# Minibinder variants against a DUF2853 domain-containing protein

The target is a DUF2853 domain-containing protein.

Target sequence: MGKRDDLIAKYAEDLSTKCGVTPDMALLTKVTIGCGPAIYDADASTVAGSSVSELETVKEKFLIKKLGLADGPELMAAIETAIETYGKSERHKYRAVVYYLLVKHFGKEAVYG

Starting binder sequence: MAVIMRTLRKFRRGEPISERDYRALKRAFRREFGKEAEIEALIAYKLGKEDQKGAFTPEDREEIFQDNLMTVREGQEDVARRRAAAQ

Computed backbone of the complex, before any changes:
Amino acid sequence: MGKRDDLIAKYAEDLSTKCGVTPDMALLTKVTIGCGPAIYDADASTVAGSSVSELETVKEKFLIKKLGLADGPELMAAIETAIETYGKSERHKYRAVVYYLLVKHFGKEAVYG
Amino acid sequence: MAVIMRTLRKFRRGEPISERDYRALKRAFRREFGKEAEIEALIAYKLGKEDQKGAFTPEDREEIFQDNLMTVREGQEDVARRRAAAQ
């Protein structure tokens, strides 16, 4: 079992135990693969919910560029909701989990085929 | 692109990624994909350092190499889409 599979198991556990979501494992796997090699890096694999610049990066690189959404106030609002779902005090918010929540929020599963 | 591929293959083989390698990789990602892509070079450099601490098996290195290659391919497709949209 590779390191990616170990990480996916962690993300599924976070979705279940911290976000209250039964994970769609096929979608979670595709979202995780789509995050690229960042998932293996301690800093790049997480999102700092208190960092405006990191949240703007999520909006621009993920929501707009990857998911094809038009810019608007609902993008940042959805990111903030995803952060709150995970728990504002959670120190290690995994990027793949945040991205998964956003894909479900906007109904953009089709981007991952 | 030659710099990117050479450095990714060094990681795949378990070879160290030097600071000189990192600076070249950073410049290459910026040149190919723009300023925002420089983070990919930093990630690759940090993973090389973790590998030298024994963090990764050969199977892990192969998996990470394929993930990096996918990132490069997506970057190339994104550049192509932006150029087409600008016409």

All structures and changes in binding described here are computed predictions, not measurements.

## Round 1: E63K

E63K leaves the starting design a much weaker predicted binder. Glu63, in the binder's fourth helix, hydrogen-bonds to the backbone of target Lys3 and Arg4. With lysine there, the complex cannot be modelled reliably. A likely reason is that lysine cannot accept hydrogen bonds and brings a positive charge next to two basic target residues. The starting design remains the running best.

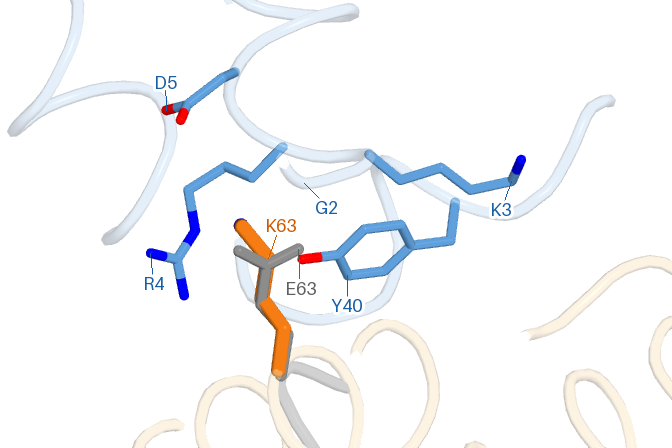
E63K overlaid on the earlier design's pose near target Lys3 and Arg4, with the old side chain in gray, the new one in orange and target residues in blue. In every panel, a dashed line is a polar contact in that particular model; some don't hold up in repeat predictions, and the text doesn't count them.

## Round 2: L47K + F56D

With L47K + F56D, predicted binding weakens sharply. Binder Leu47, in helix 3, rests against target Tyr40 and Asp41, while the binder's loop residue Phe56 lies against target Lys3. The variant has no dependable bound structure. Replacing both hydrophobic side chains with charged ones plausibly disrupts this packing, but their separate effects are unknown. Neither mutation is kept.

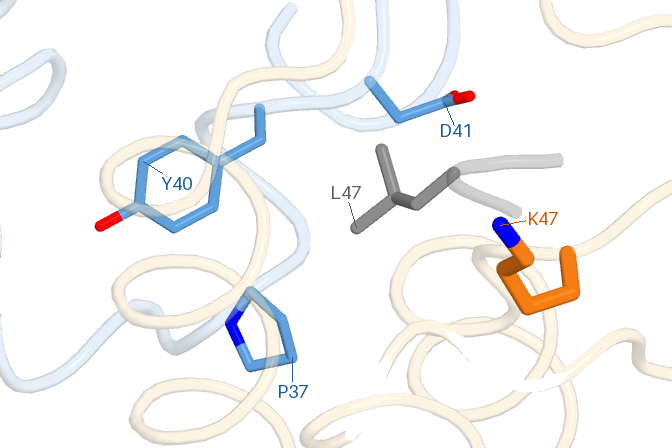
L47K overlaid on the earlier design's pose, beside target Pro37, Tyr40 and Asp41.

## Round 3: I39V + I64P

I39V + I64P seems to diminish modelled affinity greatly. Binder Ile39, in helix 3, has no consistent contact with the target, whereas Ile64, in helix 4, packs against target Tyr40. No convincing binding mode emerges for the variant. Proline lacks the backbone NH that a helix needs, which makes I64P the likelier cause, although the pairing prevents a firm assignment. Both mutations are dropped.

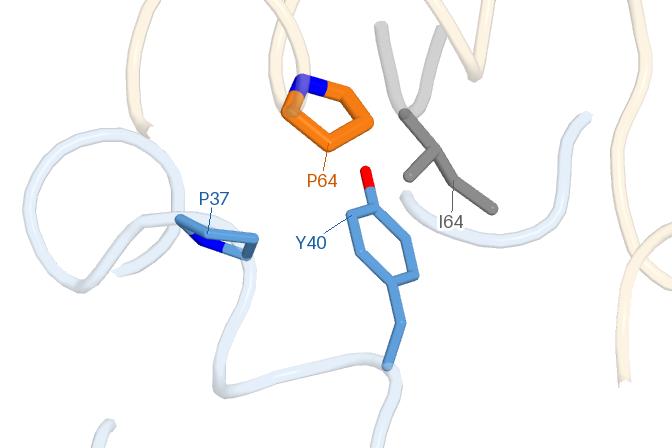
I64P with target Pro37 and Tyr40.

## Round 4: K46R + E63Q

When introduced into the running best, K46R + E63Q greatly improves predicted binding to the target. In binder helix 3, Arg46 forms salt bridges with target Asp41 and Asp43, as Lys46 does before it. Its broad guanidinium group may span these carboxylates better. At binder position 63, glutamate's hydrogen bonds to the backbone of target Lys3 and Arg4 give way to a glutamine that hydrogen-bonds to Arg4 and packs against it. This round cannot divide the credit, and both mutations enter the running best.

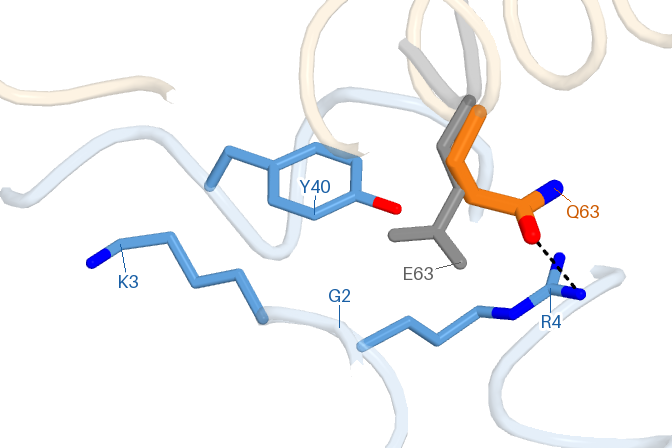
E63Q beside target Lys3, Arg4 and Tyr40.

## Round 5: I64Y

I64Y is predicted to leave the design a far weaker binder. Binder Ile64 sits against the ring of target Tyr40, and the tyrosine variant cannot be placed on the target with confidence. The space probably suits a compact aliphatic side chain and cannot take a long aromatic one with a polar tip. The running best keeps Ile64.

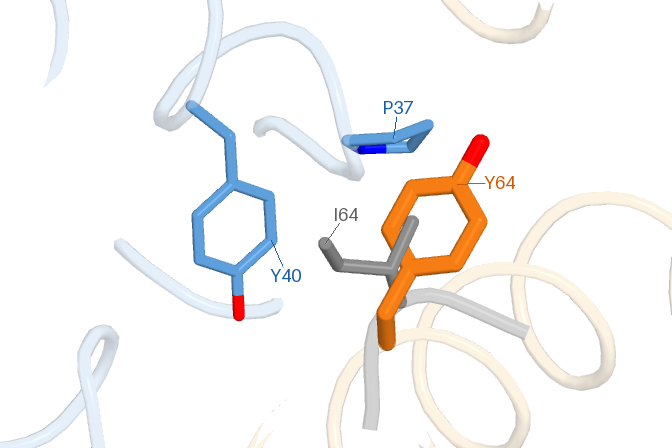
I64Y next to target Pro37 and Tyr40.

## Round 6: D60K

With D60K, computed binding falls steeply. In the running best, Asp60 of helix 4 hydrogen-bonds to the backbone of target Lys3. The variant's bound structure is too uncertain to show new contacts. Lysine presumably forfeits that bond while adding positive charge beside the target's basic N-terminal segment. The binder keeps Asp60.

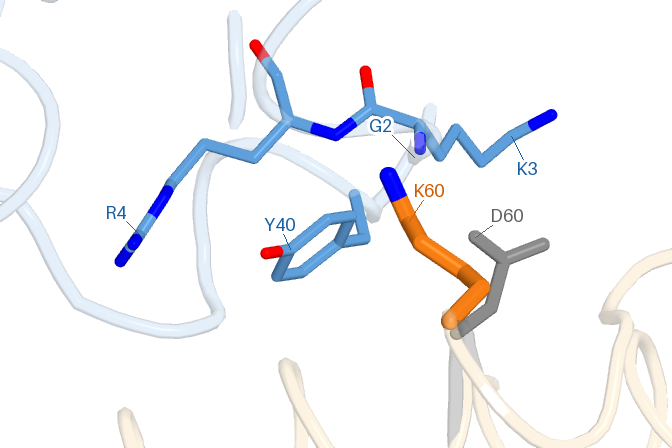
D60K overlaid on the earlier design's pose, near target Gly2, Lys3 and Arg4.

## Round 7: R46G + D67A

R46G + D67A appears to cut predicted affinity severely. Binder Arg46 pairs with target Asp41 and Asp43. Binder Asp67, in helix 4, forms a salt bridge with target Arg4, lies against Pro37 and hydrogen-bonds to Tyr40. The variant yields no trustworthy complex. Removing charge pairs from both helices is a plausible cause, and glycine may also loosen helix 3, but neither mutation can be blamed alone. The running best is unchanged.

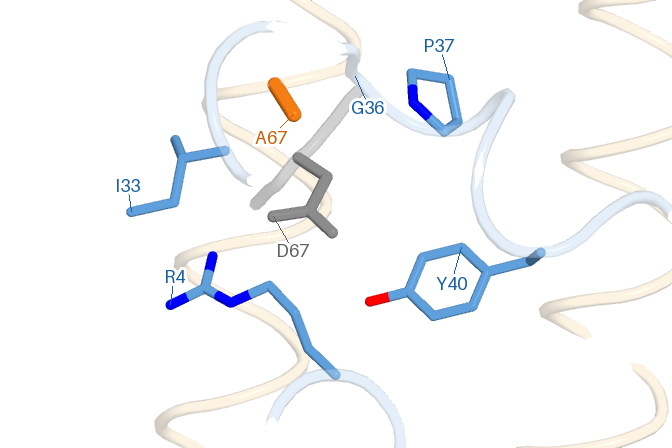
D67A among target Arg4, Pro37 and Tyr40.

## Round 8: T71V

Introduced into the running best, T71V improves modelled binding to the target. Thr71, in binder helix 4, only grazes target Gly36 and Pro37, whereas Val71 packs against Pro37. Valine has a similar shape with a methyl in place of the hydroxyl, which probably suits the nonpolar proline ring.

Other contacts shift too. Binder Asp60 gains packing with target Lys3, binder Met70 with target Gly34, and binder Asp67 with target Gly36, although Asp67 loses its hydrogen bond to target Tyr40. T71V is carried forward.

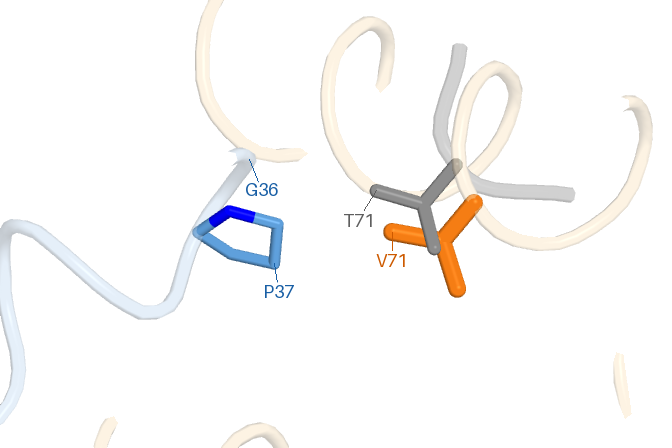
T71V beside target Gly36 and Pro37.

## Round 9: M70L

M70L leaves the design a weaker binder in the prediction. Met70, in binder helix 4, lies across target Ile33 and Gly34, while Leu70 only brushes Ile33. Both side chains are hydrophobic, so the difference is probably one of shape: the shorter, branched leucine cannot reach as far as the flexible methionine. Met70 stays in the running best.

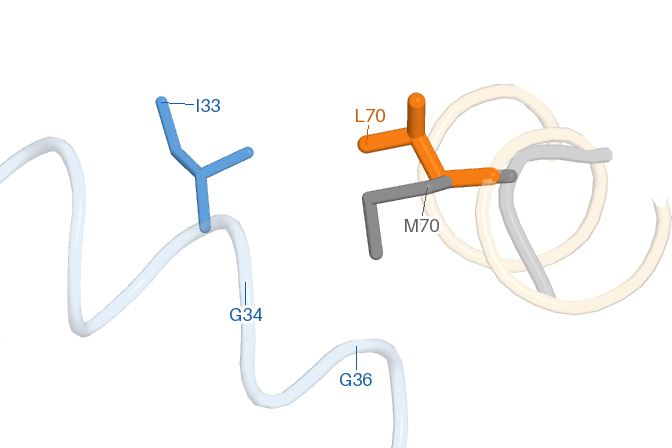
M70L with target Ile33, Gly34 and Gly36.

## Round 10: E36H + I43Y

With E36H + I43Y, both in binder helix 3, binding is expected to weaken greatly. Binder Glu36 forms a salt bridge with target Lys61, and His36 instead hydrogen-bonds to target Lys65. Binder Ile43 fits against target Pro37, Ala38, Asp41 and Ala44, of which Tyr43 retains only the alanines.

Binder Arg46 also loses its salt bridge to target Asp43, and binder Asp67 comes away from target Gly36 and Pro37. The bulky tyrosine may be wedging the surfaces apart, though the lost charge at position 36 could contribute. Neither mutation is kept.

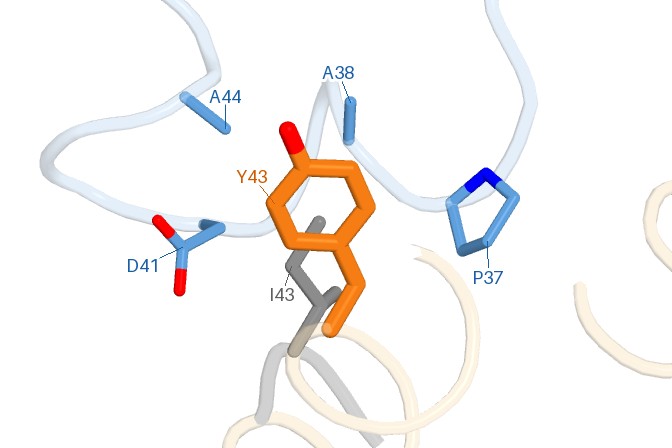
I43Y among target Pro37, Ala38, Asp41 and Ala44.

## Round 11: Q63E

Q63E seems to leave predicted affinity about intact. Binder Gln63 packs against target Arg4, and the restored glutamate forms a salt bridge with it. The charge pair brings no clear advantage, perhaps because it is offset by the cost of stripping water from the carboxylate. Since this reversal matters so little, K46R probably supplies most of the gain in round 4, although the binder now also carries Val71. The running best keeps Gln63.

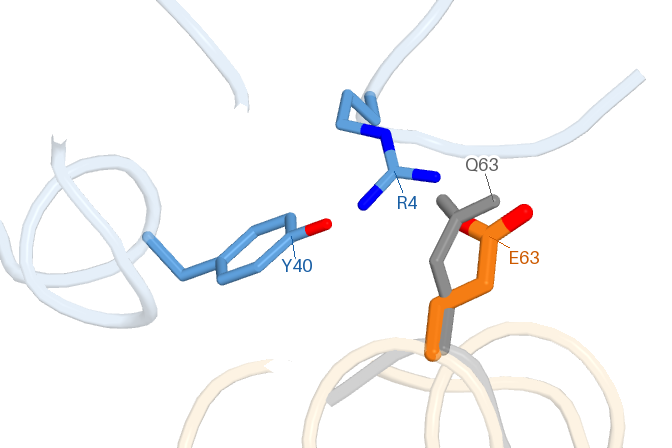
Q63E beside target Arg4 and Tyr40.

## Round 12: D60E

When made in the running best, D60E strongly impairs computed binding to the target. Like Asp60, binder Glu60 packs against target Lys3 and hydrogen-bonds to its backbone, so the contacts do not explain the loss. The extra methylene may make the same bond harder to form without strain. The mutation is not carried forward.

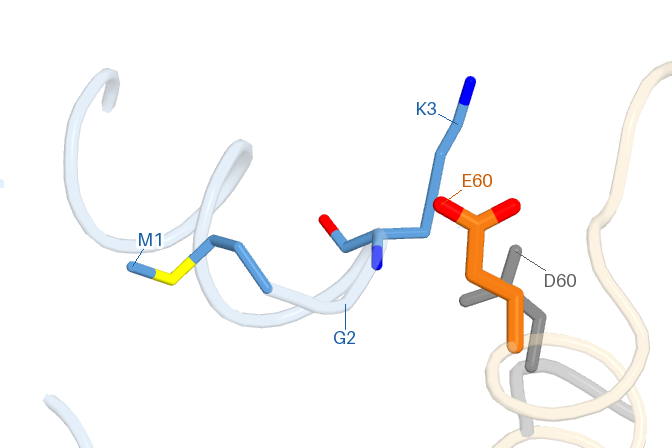
D60E near target Met1, Gly2 and Lys3.

## Round 13: E36D + I43Y

E36D + I43Y makes the design a much weaker predicted binder. Binder Asp36 still touches target Lys61 but lacks the salt bridge that glutamate makes. Binder Tyr43 keeps isoleucine's contacts with target Pro37, Ala38 and Ala44 and loses the one with Asp41. Binder Asp67 shifts its packing from target Gly36 and Pro37 to Arg4 and Ile33, and binder Arg82 gains a hydrogen bond to the backbone of target Lys65.

As in round 10, binder Arg46 no longer pairs with target Asp43. The repeated pattern points to tyrosine's bulk, but both variants also lose the salt bridge at position 36, so the cause is not isolated. The running best stands.

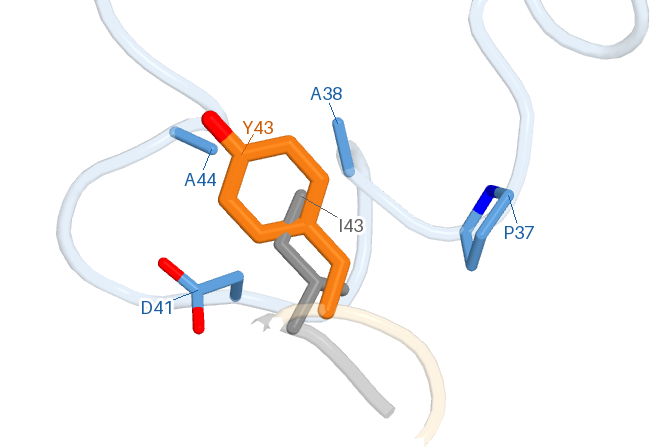
I43Y with target Pro37, Ala38, Asp41 and Ala44.

## Round 14: D60S

With D60S, modelled binding becomes far weaker. Binder Asp60 lies against target Lys3 and bonds to its backbone, while the serine variant has no reliable docked arrangement. Serine is uncharged and may be too short to make that bond. Together with the lysine and glutamate results, this suggests that the position depends on both the charge and the length of aspartate, which is retained.

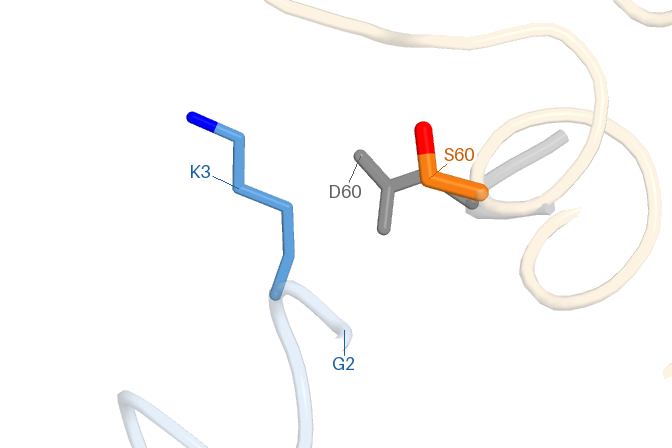
D60S next to target Gly2 and Lys3.

## Round 15: R46I

R46I looks to diminish computed affinity by a wide margin. The salt bridges from binder Arg46 to target Asp41 and Asp43 disappear, and Ile46 scarcely reaches Asp41. Packing is also lost between binder Ile43 and target Ala44, and between binder Phe56 and target Tyr40. This acidic loop apparently calls for a long, positively charged partner, which may also steady the neighbouring contacts. The binder keeps Arg46.

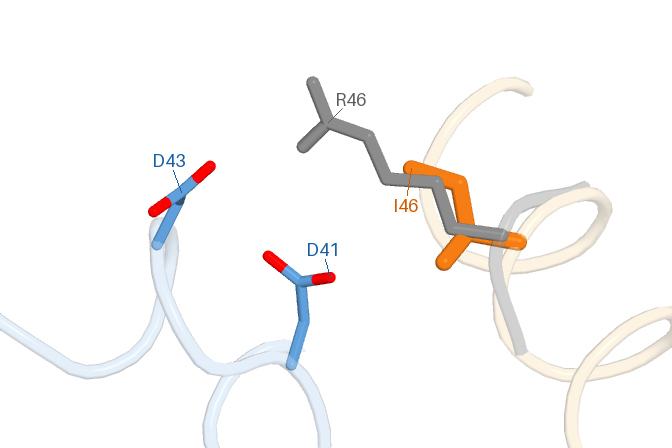
R46I beside target Asp41 and Asp43.

## Round 16: L47N

Placed in the running best, L47N has essentially no effect on predicted binding to the target. Binder Leu47 rests on target Tyr40, whereas Asn47 makes only glancing contact with target Pro37, Tyr40 and Asp41. The leucine's packing therefore seems to contribute little. This casts some suspicion on F56D in round 2, although lysine at position 47 need not behave like asparagine. The running best retains Leu47.

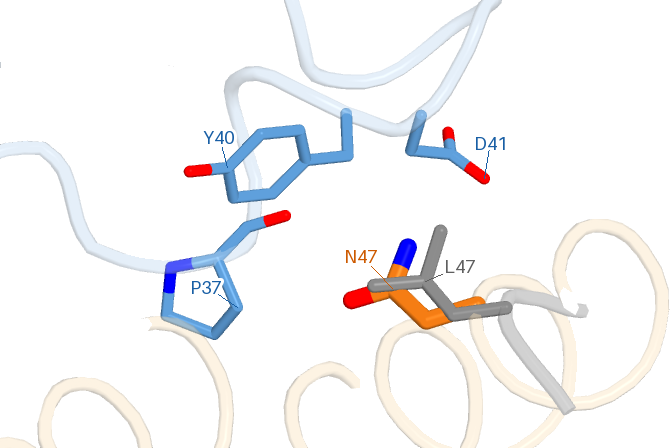
L47N near target Pro37, Tyr40 and Asp41.

## Round 17: A37Y

A37Y leaves the design a stronger predicted binder. Neither alanine nor tyrosine at binder position 37, in helix 3, makes a lasting contact with the target, so the interface offers no direct explanation. The larger side chain might support the binder's own fold, but that is conjecture. A37Y joins the running best.

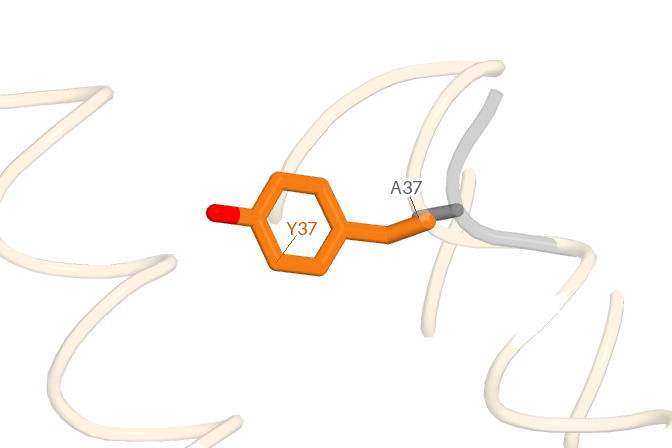
A37Y on the binder, with no target residue close enough to be drawn.

## Round 18: I43R

With I43R, predicted binding weakens greatly. Binder Ile43 packs against target Pro37, Ala38 and Ala44. Arg43 keeps Pro37 and Ala38 and adds a salt bridge to target Asp41, but gives up Ala44. Binder Leu47 also loses contact with target Asp41, and binder Arg81 comes close to the similarly charged target Lys65. The new salt bridge probably cannot repay the cost of placing a long, charged side chain on a small nonpolar patch. The mutation is dropped.

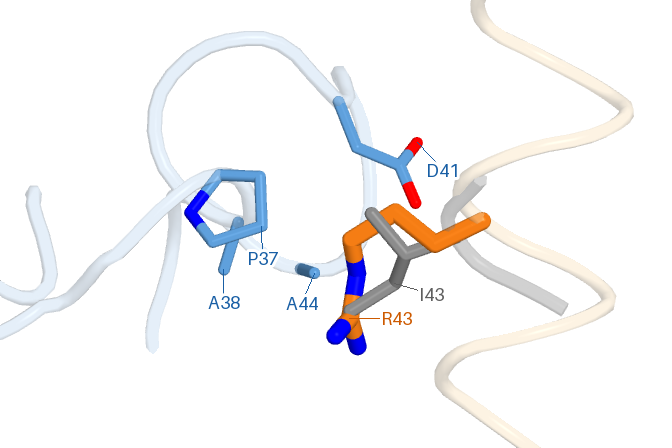
I43R among target Pro37, Ala38, Asp41 and Ala44.

## The best design

The best design overall carries A37Y + K46R + E63Q + T71V. It is predicted to bind far better than the starting design, and its interface is modelled with confidence.

Final binder sequence: MAVIMRTLRKFRRGEPISERDYRALKRAFRREFGKEYEIEALIAYRLGKEDQKGAFTPEDREQIFQDNLMVVREGQEDVARRRAAAQ

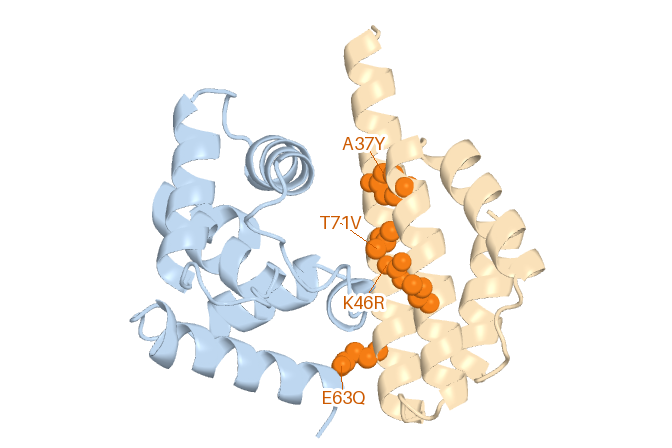
The whole final complex, with the target in pale blue, the binder in pale orange and the side chains that differ from the start as orange spheres.

## What this target wants from a binder

The predictions favor closely fitting nonpolar side chains around target Pro37 and Tyr40. Binder Ile43 covers target Pro37, Ala38 and Ala44, binder Ile64 meets target Tyr40, and valine does better than threonine at binder position 71. At binder position 70, methionine is preferred to leucine, probably for its reach toward target Gly34.

Around this patch, the predictions favor charges of the appropriate sign and length: arginine at binder position 46 facing the target's Asp41 and Asp43 loop, and specifically aspartate at binder position 60 for the backbone of target Lys3. Binder position 63 takes glutamine or glutamate beside target Arg4. Binder Glu36, Phe56 and Asp67 look worth keeping, although each is changed only alongside another mutation. Binder position 47 tolerates asparagine, and tyrosine is favored at binder position 37 despite having no steady contact.

The predictions disfavor lysine at binder positions 60 and 63, near the target's basic N-terminus, and loss of the positive charge at position 46. They also argue against large side chains at positions 43 and 64 and, less directly, against proline within helix 4.